# Varying a helical minibinder against glucosamine-6-phosphate deaminase

The starting design is a 64-residue minibinder that lays two helices against glucosamine-6-phosphate deaminase from an uncultured archaeon. All structures and binding outcomes here are predicted; none is measured.

Target sequence: MALASFSFELHRAPSSDLPFFMQGAFADFVSRSLQARPLLLIGLPGGHSLDGFYGGLGKRVPSKAHPHLFFFPVDERLVGMKDKENNGQALQNALRSSKLAHPKQVLRLDTSVSKKGGLAGARELDAYGQVLHQMAPEGADLLILGVGPDGHVASLFPKRKELDEEGADWLAVDDSPKPPARRATLPPAQIQSAREVWLVFRGKEKQKALVKFLDASVPVRDCPAKLALGAGRVVIWTDLQV

Starting binder: DDDYEEKEKLIESYLFIIHITVIFKFLYAYVKESGKDPELAESIKKSIEVFNEFKKLLEELMKQ

Folding the sequences together gives this model.
């Protein structure tokens, strides 16, 4: 089991071609996974790593499969539910435009409560994590994670206390080095328990992160993308030299 | 589209069962920790069991 967690597939293509190949792989993932399970829970990143991925995706996936797919953002900015920086809102828009999924198929964190912090905010994070767990008790079927220049995934940054969390609960991040500073993120354990994780290293600024990821001597604390190596299957997508 | 519309009702029912089950789990924990009403705690627990049975049924129907 541990040896399988340390192996990965790597796909390299020009940045403009990556979306097409990722769409094909996504359709294959859906097809084989629905043979085993009635519903799939899929975590998706914010930001630009998936630019071009959503366009036409609904046509690449057989329409019969669409109602079986459920989605969630792997991290969320603690801004209003309709704010342009809200990952859940952006994900609903992208999936609807792609013709892949109705907005109700996206499980969103209620940021109107969670952005307040305190006990109410913590309870909202706990409830959200429990909804995801109730839907997929054995972990997400797929997480697609954009990798930052520093090696971060979701809002789990290098050398930060969130990496030491051992529980399954979603985490508040109050001091993200990237604006906005306040975020909620899936925890390390949820990345490590996923059935399949895709890491996306796209753009020249990600070169150092990819080098760190491939360097066996670099610990997870210095390259959080390595949390993915706990997953059942790991796939790397990159436009960079390896 | 007829297939999606029928499955839309199954999806809505499934999401409802997921959310209500989570609510009852929190309620169960609250009532049980108080220690003041064990009959209510037991009723909540039995409801959770029923909801999990419905979840399984809905998952089977969605395999169609």
């Amino acid at each position: 089991m541990a040896l399988a967690s340390f192996s990965f597939e790597l796909h390299r293509a020009p940045s403009s071609d990556l979306p097409f190949f990722m769409q094909g792989a996504f359709a294959d993932f859906v097809s084989r996974s629905l043979q085993a399970r009635p519903l799939l829970l899929i975590g998706l990143p914010g930001g630009h790593s998936l630019d071009g991925f959503y366009g036409g995706l609904g046509k690449r996936v057989p329409s019969k499969a669409h109602p079986h797919l459920f989605f969630f953002p792997v991290d969320e900015r603690l801004v209003g539910m309709k704010d342009k920086e809200n990952n859940g809102q952006a994900l609903q828009n992208a999936l609807r435009s792609s013709k892949l999924a109705h907005p109700k198929q996206v499980l969103r964190l209620d940021t109107s409560v969670s952005k307040k912090g305190g006990l109410a905010g913590a309870r909202e994070l706990d409830a959200y994590g429990q909804v995801l767990h109730q839907m997929a008790p054995e972990g997400a079927d797929l997480l697609i994670l954009g990798v930052g220049p520093d090696g971060h995934v979701a809002s789990l940054f290098p050398k930060r206390k969130e990496l030491d969390e051992e529980g399954a609960d979603w985490l508040a991040v109050d001091d993200s080095p990237k604006p906005p500073a306040r975020r909620a993120t899936l925890p390390p354990a949820q990345i490590q328990s996923a059935r399949e994780v895709w890491l996306v290293f796209r753009g020249k600024e990600k070169q150092k992160a990819l080098v760190k990821f491939l360097d066996a001597s670099v610990p997870v604390r210095d390259c959080p993308a390595k949390l993915a190596l706990g997953a059942g299957r790991v796939v790397i997508w990159t436009d960079l030299q390896v | 589209d007829d297939d999606y519309e029928e499955k839309e009702k199954l999806i809505e029912s499934y999401l409802f069962i997921i959310h209500i089950t989570v609510i009852f789990k929190f309620l169960y924990a609250y009532v049980k920790e108080s220690g003041k009403d064990p009959e209510l705690a037991e009723s909540i627990k039995k409801s959770i069991e029923v909801f999990n049975e419905f979840k399984k049924l809905l998952e089977e129907l969605m395999k169609q």

Helix 1 supplies most of the interface. Its Y4, K7 and I11 gather around target P67, while its E8 and E12 form salt bridges with target K104. Further along, binder L15 rests on target F70, and binder I18 sits against target V131, Q134 and M135. Helix 2 reaches target Q134 and the loop residues P38 and L39.

Each variant is built from and compared with the reference, the best design so far.

## 1. I18N/Q64M

With I18N/Q64M, predicted binding is greatly reduced. Binder I18 offers a hydrocarbon surface to target V131, Q134 and M135, whereas asparagine hydrogen-bonds to the backbone of V131 and M135. Binder position 64 has no lasting contact either way, so placing a polar amide on this largely nonpolar patch is the likelier cost.

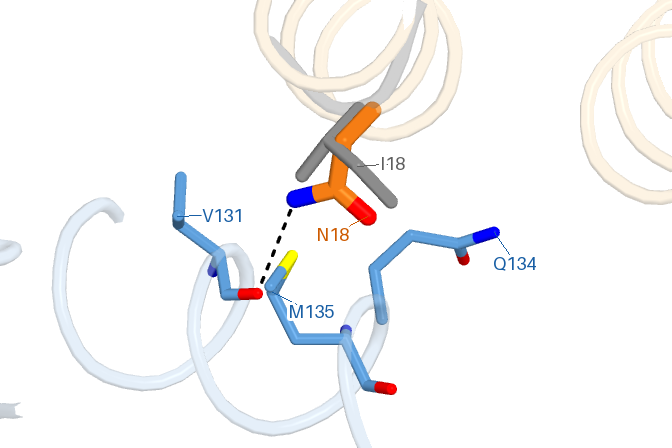
I18N beside target V131, Q134 and M135, with the old side chain gray, the new one orange and target residues blue. In every panel, a dashed line is a polar contact in that particular model; the discussion ignores those that don't recur across predictions.

## 2. E8Q/I11V/H19V/K63Y

Computed binding drops sharply for E8Q/I11V/H19V/K63Y. Binder Q8 trades the salt bridge to target K104 for a hydrogen bond to Q105, and binder V19 loses touch with target V131. Binder V11 keeps its partners, while Y63 adds target R37 and the Q35 backbone. The losses may outweigh the gains, but no substitution is isolated.

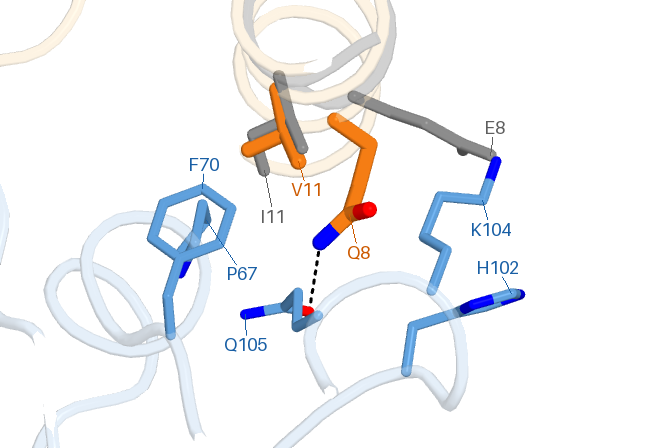
I11V and E8Q with target P67, F70, K104 and Q105.

## 3. K7G/E59R

The modelled interface deteriorates badly with K7G/E59R. Glycine removes binder K7's contact with target P67 and its hydrogen bond to H68, and may also loosen the helix. Binder R59 stays against target P38, but binder T21, K25 and N52 all let go of target Q134.

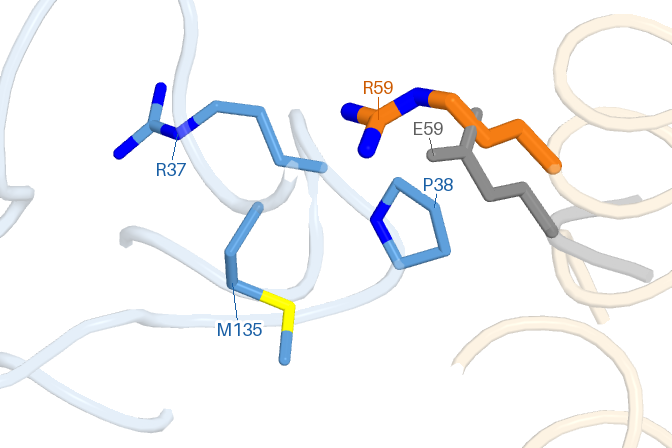
E59R near target R37, P38 and M135.

## 4. F26I/K55G

F26I/K55G leaves predicted binding essentially unchanged, and the reference stays. Where binder F26 covers target D126, A127 and Q130, isoleucine reaches only A127. Binder G55 gives up a hydrogen bond to the target Q134 backbone. Neither the ring nor that bond appears essential.

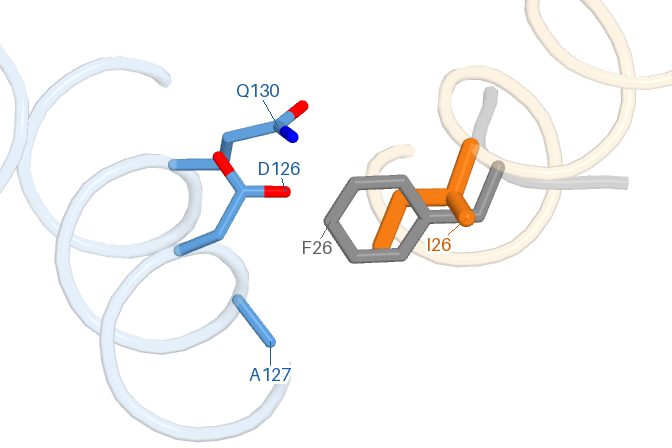
F26I beside target D126, A127 and Q130.

## 5. I18V/F26Y/E59I/K63R

I18V/F26Y/E59I/K63R is expected to be a weaker binder. Target Q134 loses its contact with binder position 18 and its hydrogen bonds to binder K25 and N52. Binder Y26 gains hydrogen bonds to target D126 and the A127 backbone, binder I59 adds target L39, and binder R63 keeps target P38. The added contacts apparently do not compensate, though the cause remains unclear.

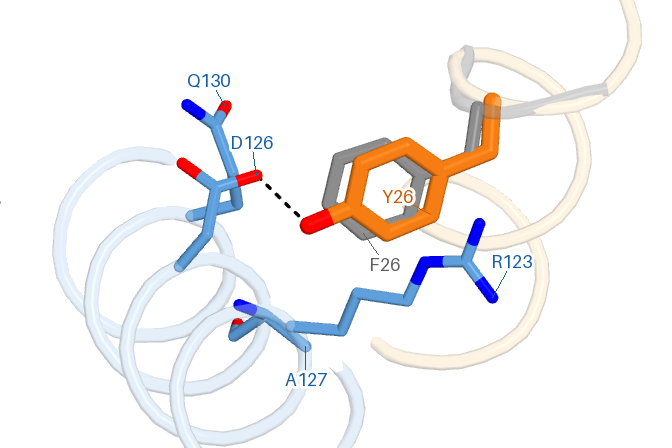
F26Y among target R123, D126, A127 and Q130.

## 6. L15M/M62D

Computed binding goes far down with L15M/M62D. Binder M15 keeps target F70 and adds L107. Binder D62 hydrogen-bonds to target H68 but abandons the methionine's contact with target L39. Replacing that leucine's nonpolar partner with a carboxylate, which is costly to strip of water, is a plausible cause.

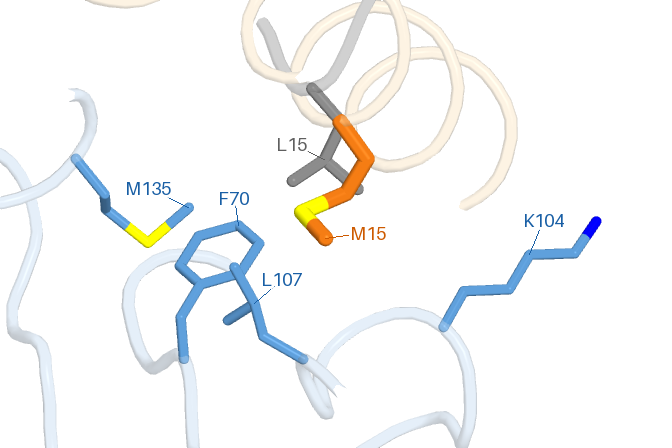
L15M with target F70, K104, L107 and M135.

## 7. I11S/F26Q

Predicted binding is improved by I11S/F26Q, and this variant becomes the reference. In place of isoleucine's nonpolar contacts with target P67 and F70, binder S11 hydrogen-bonds to the P67 backbone. Binder Q26 retains only target A127, and binder M62 now also meets target H68. Since losing the ring mattered little in variant 4, the serine's bond may be the useful change, although the substitutions are not tested separately.

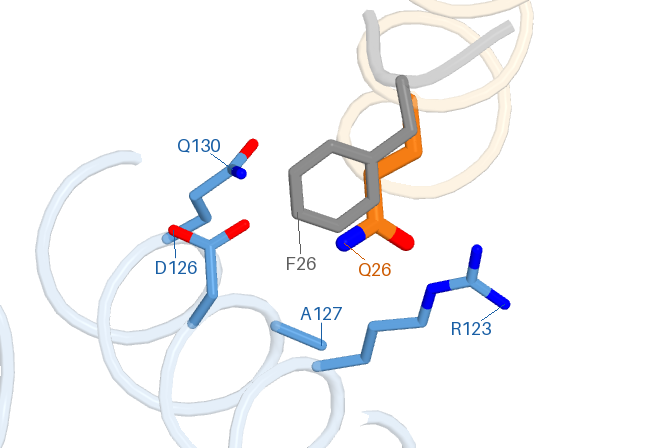
F26Q beside target R123, D126, A127 and Q130.

## 8. K7E/I18A/N52Q/E59R

K7E/I18A/N52Q/E59R is expected to be a much weaker binder. It cannot be placed reliably on the target, so only the old contacts offer clues. Binder K7, which lies against target P67 and H68, has its charge reversed, and alanine removes most of binder I18's bulk. The altered partners of target Q134 and P38 may contribute too.

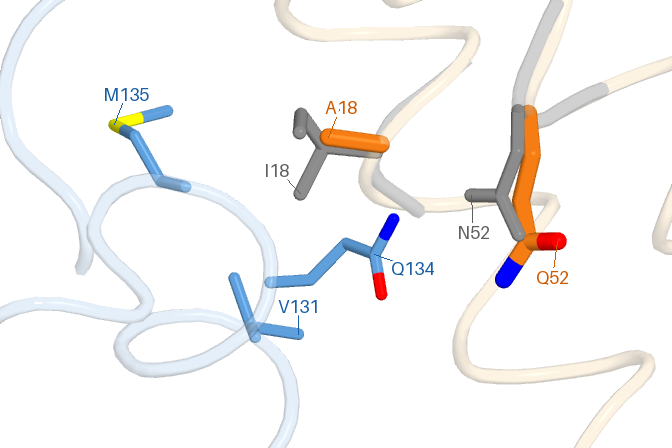
I18A and N52Q, laid onto the reference pose, with target V131, Q134 and M135.

## 9. Y4E/S11F/L15W/H19L

Predicted binding falls steeply with Y4E/S11F/L15W/H19L, and no trustworthy arrangement of the complex emerges. In the reference, binder S11 bonds to the target P67 backbone and binder L15 touches target F70. Large rings here remove the hydroxyl and could crowd the surface. The binder also loses the tyrosine next to target P67 and the histidine next to target V131.

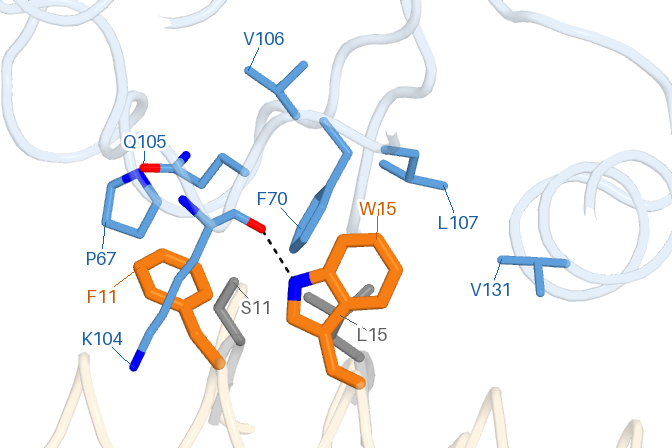
L15W and S11F with target P67, F70, K104 and L107.

## 10. E12L/I18V/H19I/M62I

Computed binding holds about level for E12L/I18V/H19I/M62I, which is not carried forward. Binder L12 exchanges its salt bridge for nonpolar contact with target F70 and K104. Binder V18 and I19 keep their partners, and I62 touches target P38 and L39. New contacts from binder L15 to target L107 and M135 may offset hydrogen bonds lost at target Q134.

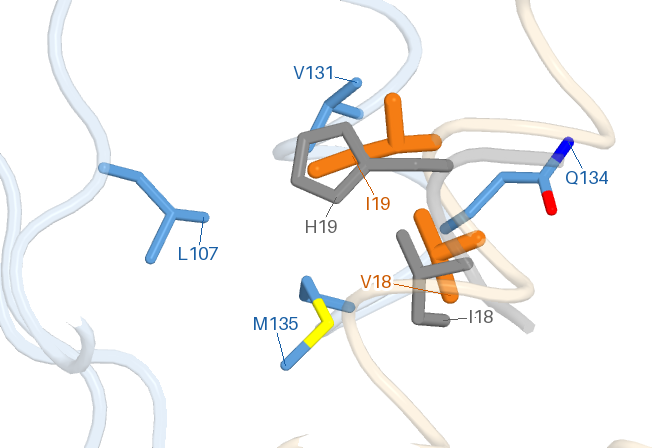
I18V and H19I near target L107, V131, Q134 and M135.

## 11. E12Q/Y14F/I18T/Q26E

With E12Q/Y14F/I18T/Q26E, the modelled interface deteriorates severely. The binder shifts: its Q12 lacks the salt bridge to target K104, its F14 leaves target F70, and its E26 only grazes target R123 and A127. Binder T18 keeps the same neighbours but brings a hydroxyl to them, possibly echoing the polarity problem of variant 1.

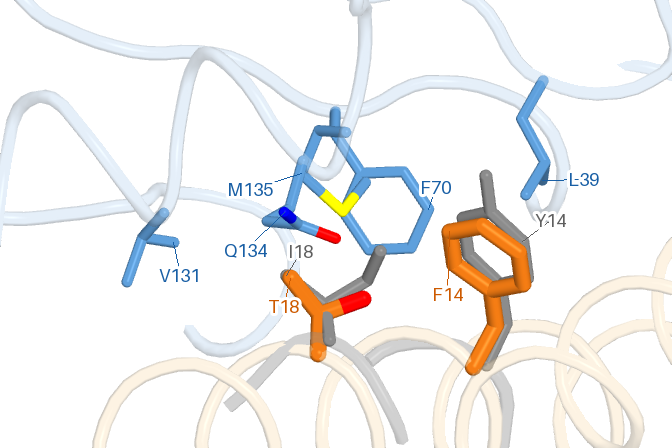
I18T and Y14F with target L39, F70, V131, Q134 and M135.

## 12. Y4E/E12L

Y4E/E12L reduces predicted binding. Binder E4 hydrogen-bonds to target S63 but no longer covers P67, while binder L12 leans on target K104 without a salt bridge. Aromatic rings pair well with proline, and E12L is tolerated in variant 10, so losing the tyrosine is the more probable cause.

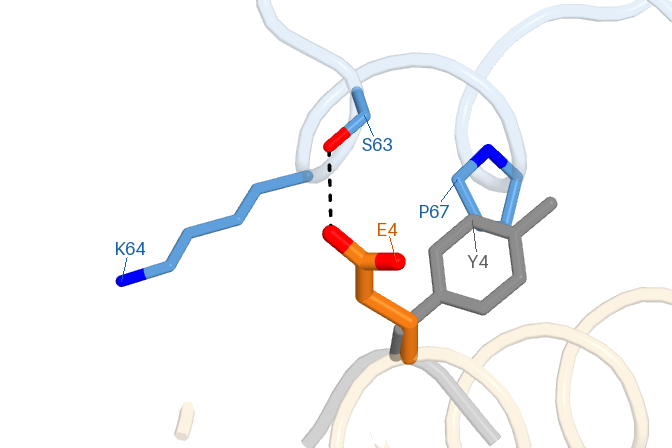
Y4E beside target S63, K64 and P67.

## 13. Y4E/M62I

Computed binding goes down heavily for Y4E/M62I. Binder E4 again bonds to target S63 and loses P67. Binder I62 preserves contact with target L39 and H68, though binder K63 leaves target P38. Suspicion of Y4E grows, but the contacts do not clearly explain why this drop is larger.

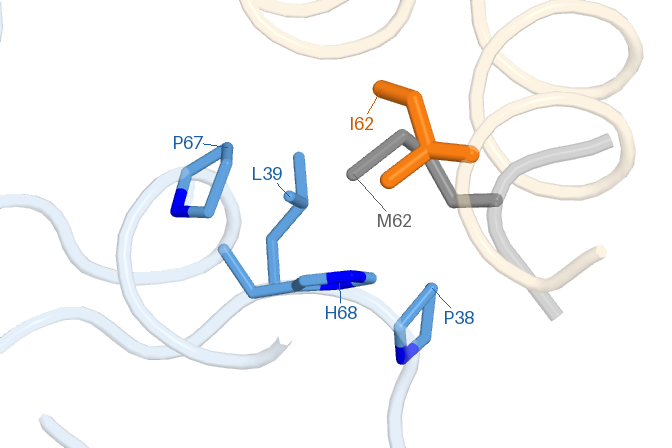
M62I among target P38, L39, P67 and H68.

## 14. E8L/E12L/I23R/M62I

The modelled interface improves with E8L/E12L/I23R/M62I, making it the new reference. Binder E8 only brushes target P67, whereas leucine settles against P67, H102 and Q105. Binder R23 forms a salt bridge with target E124 from a previously unengaged position. Binder L12 and I62 touch target K104 and L39 respectively, and binder L15 adds target L107 and M135. E12L and M62I also occur in variants that bring no gain, which points toward E8L, I23R or the combination.

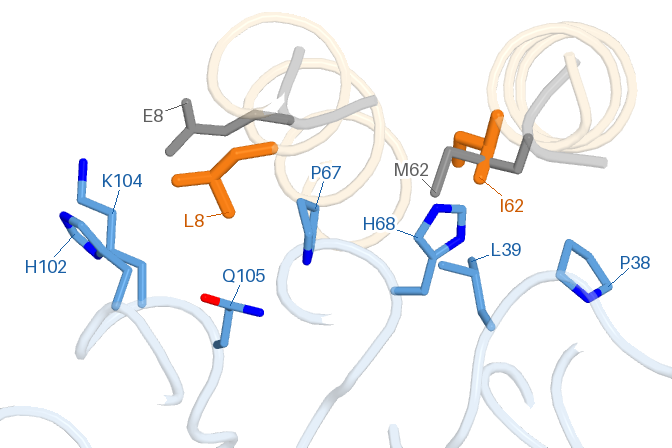
M62I and E8L with target L39, P67, H68, H102 and Q105.

## 15. Y14F/V22R/K25E/K63I

A far weaker binder is expected from Y14F/V22R/K25E/K63I. Binder R22 loses valine's contact with target Q130, binder R23 loses its salt bridge to target E124, and binder Q26 parts from target R123. Binder F14 and I63 keep their partners, and E25 gains a hydrogen bond to target Q134. A long, charged arginine replacing the compact valine may disturb its neighbours.

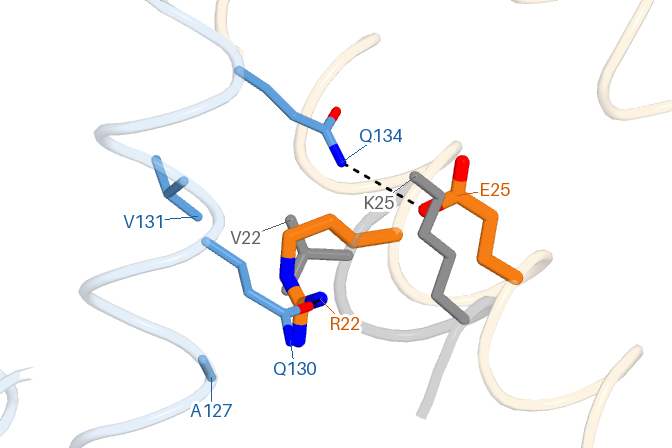
V22R and K25E beside target A127, Q130, V131 and Q134.

## 16. D2E/Y14L/L15K/K25H

Predicted binding is about the same with D2E/Y14L/L15K/K25H, so the reference stands. Binder K15 keeps target F70, L107 and M135, presumably through its hydrocarbon stem, and hydrogen-bonds to the target K104 backbone. This may balance binder L14, which loses target M135 and scarcely reaches L39. Binder positions 2 and 25 make little or no contact before or after.

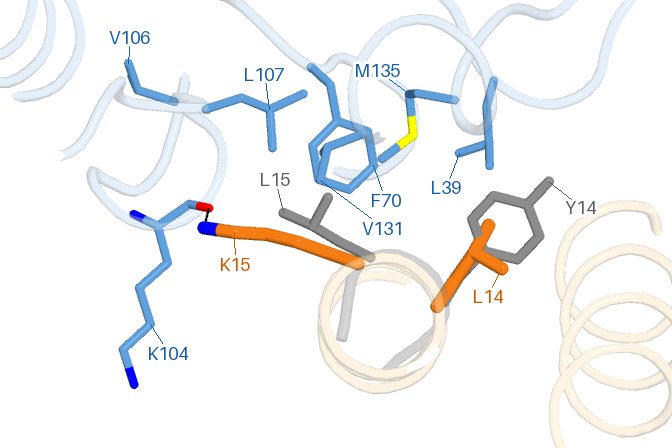
L15K and Y14L with target L39, F70, K104, L107 and M135.

## The resulting design

The best design overall is variant 14, which carries E8L/S11/E12L/I23R/Q26/M62I, with S11 and Q26 inherited from I11S/F26Q. It is predicted to bind better than the start, with a confidently modelled interface.

Final binder: DDDYEEKLKLSLSYLFIIHITVRFKQLYAYVKESGKDPELAESIKKSIEVFNEFKKLLEELIKQ

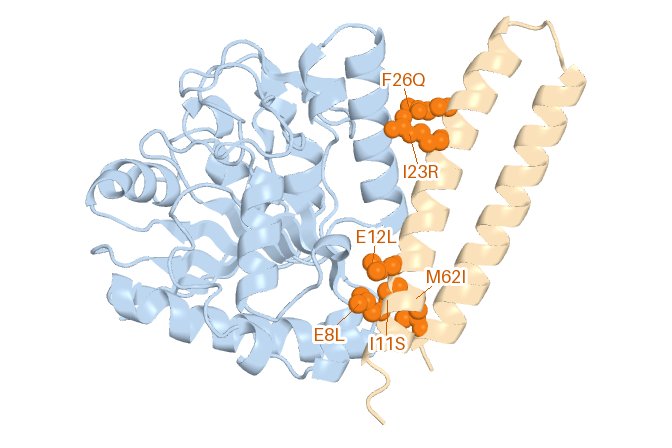
The final complex, with the target pale blue, the binder pale orange and side chains that differ from the start as orange spheres.

## What this target wants from a binder

The predictions favor a largely nonpolar face on helix 1, though substitutions always come in groups and individual roles are inferred. Around target P67, they favor aromatic binder Y4, long K7, aliphatic L8 and a small S11 that bonds to the target backbone. Target F70, L107 and M135 suit an aliphatic chain at binder position 15, where lysine also serves. Target A127, V131 and M135 suit branched, nonpolar binder I18 and V22.

Toward the edges, the favored design pairs binder R23 with target E124 and keeps binder position 62 nonpolar beside target L39. The salt bridges to target K104 and the ring at binder position 26 appear dispensable.

On the binder, the predictions argue against glutamate at position 4, polar or very small residues at 18, large rings at 11 and 15 together, arginine at 22, aspartate at 62, and replacing K7 and E59 together. Several of these add a hydrogen bond yet lower computed binding, so a new bond should be weighed against the nonpolar contact it displaces.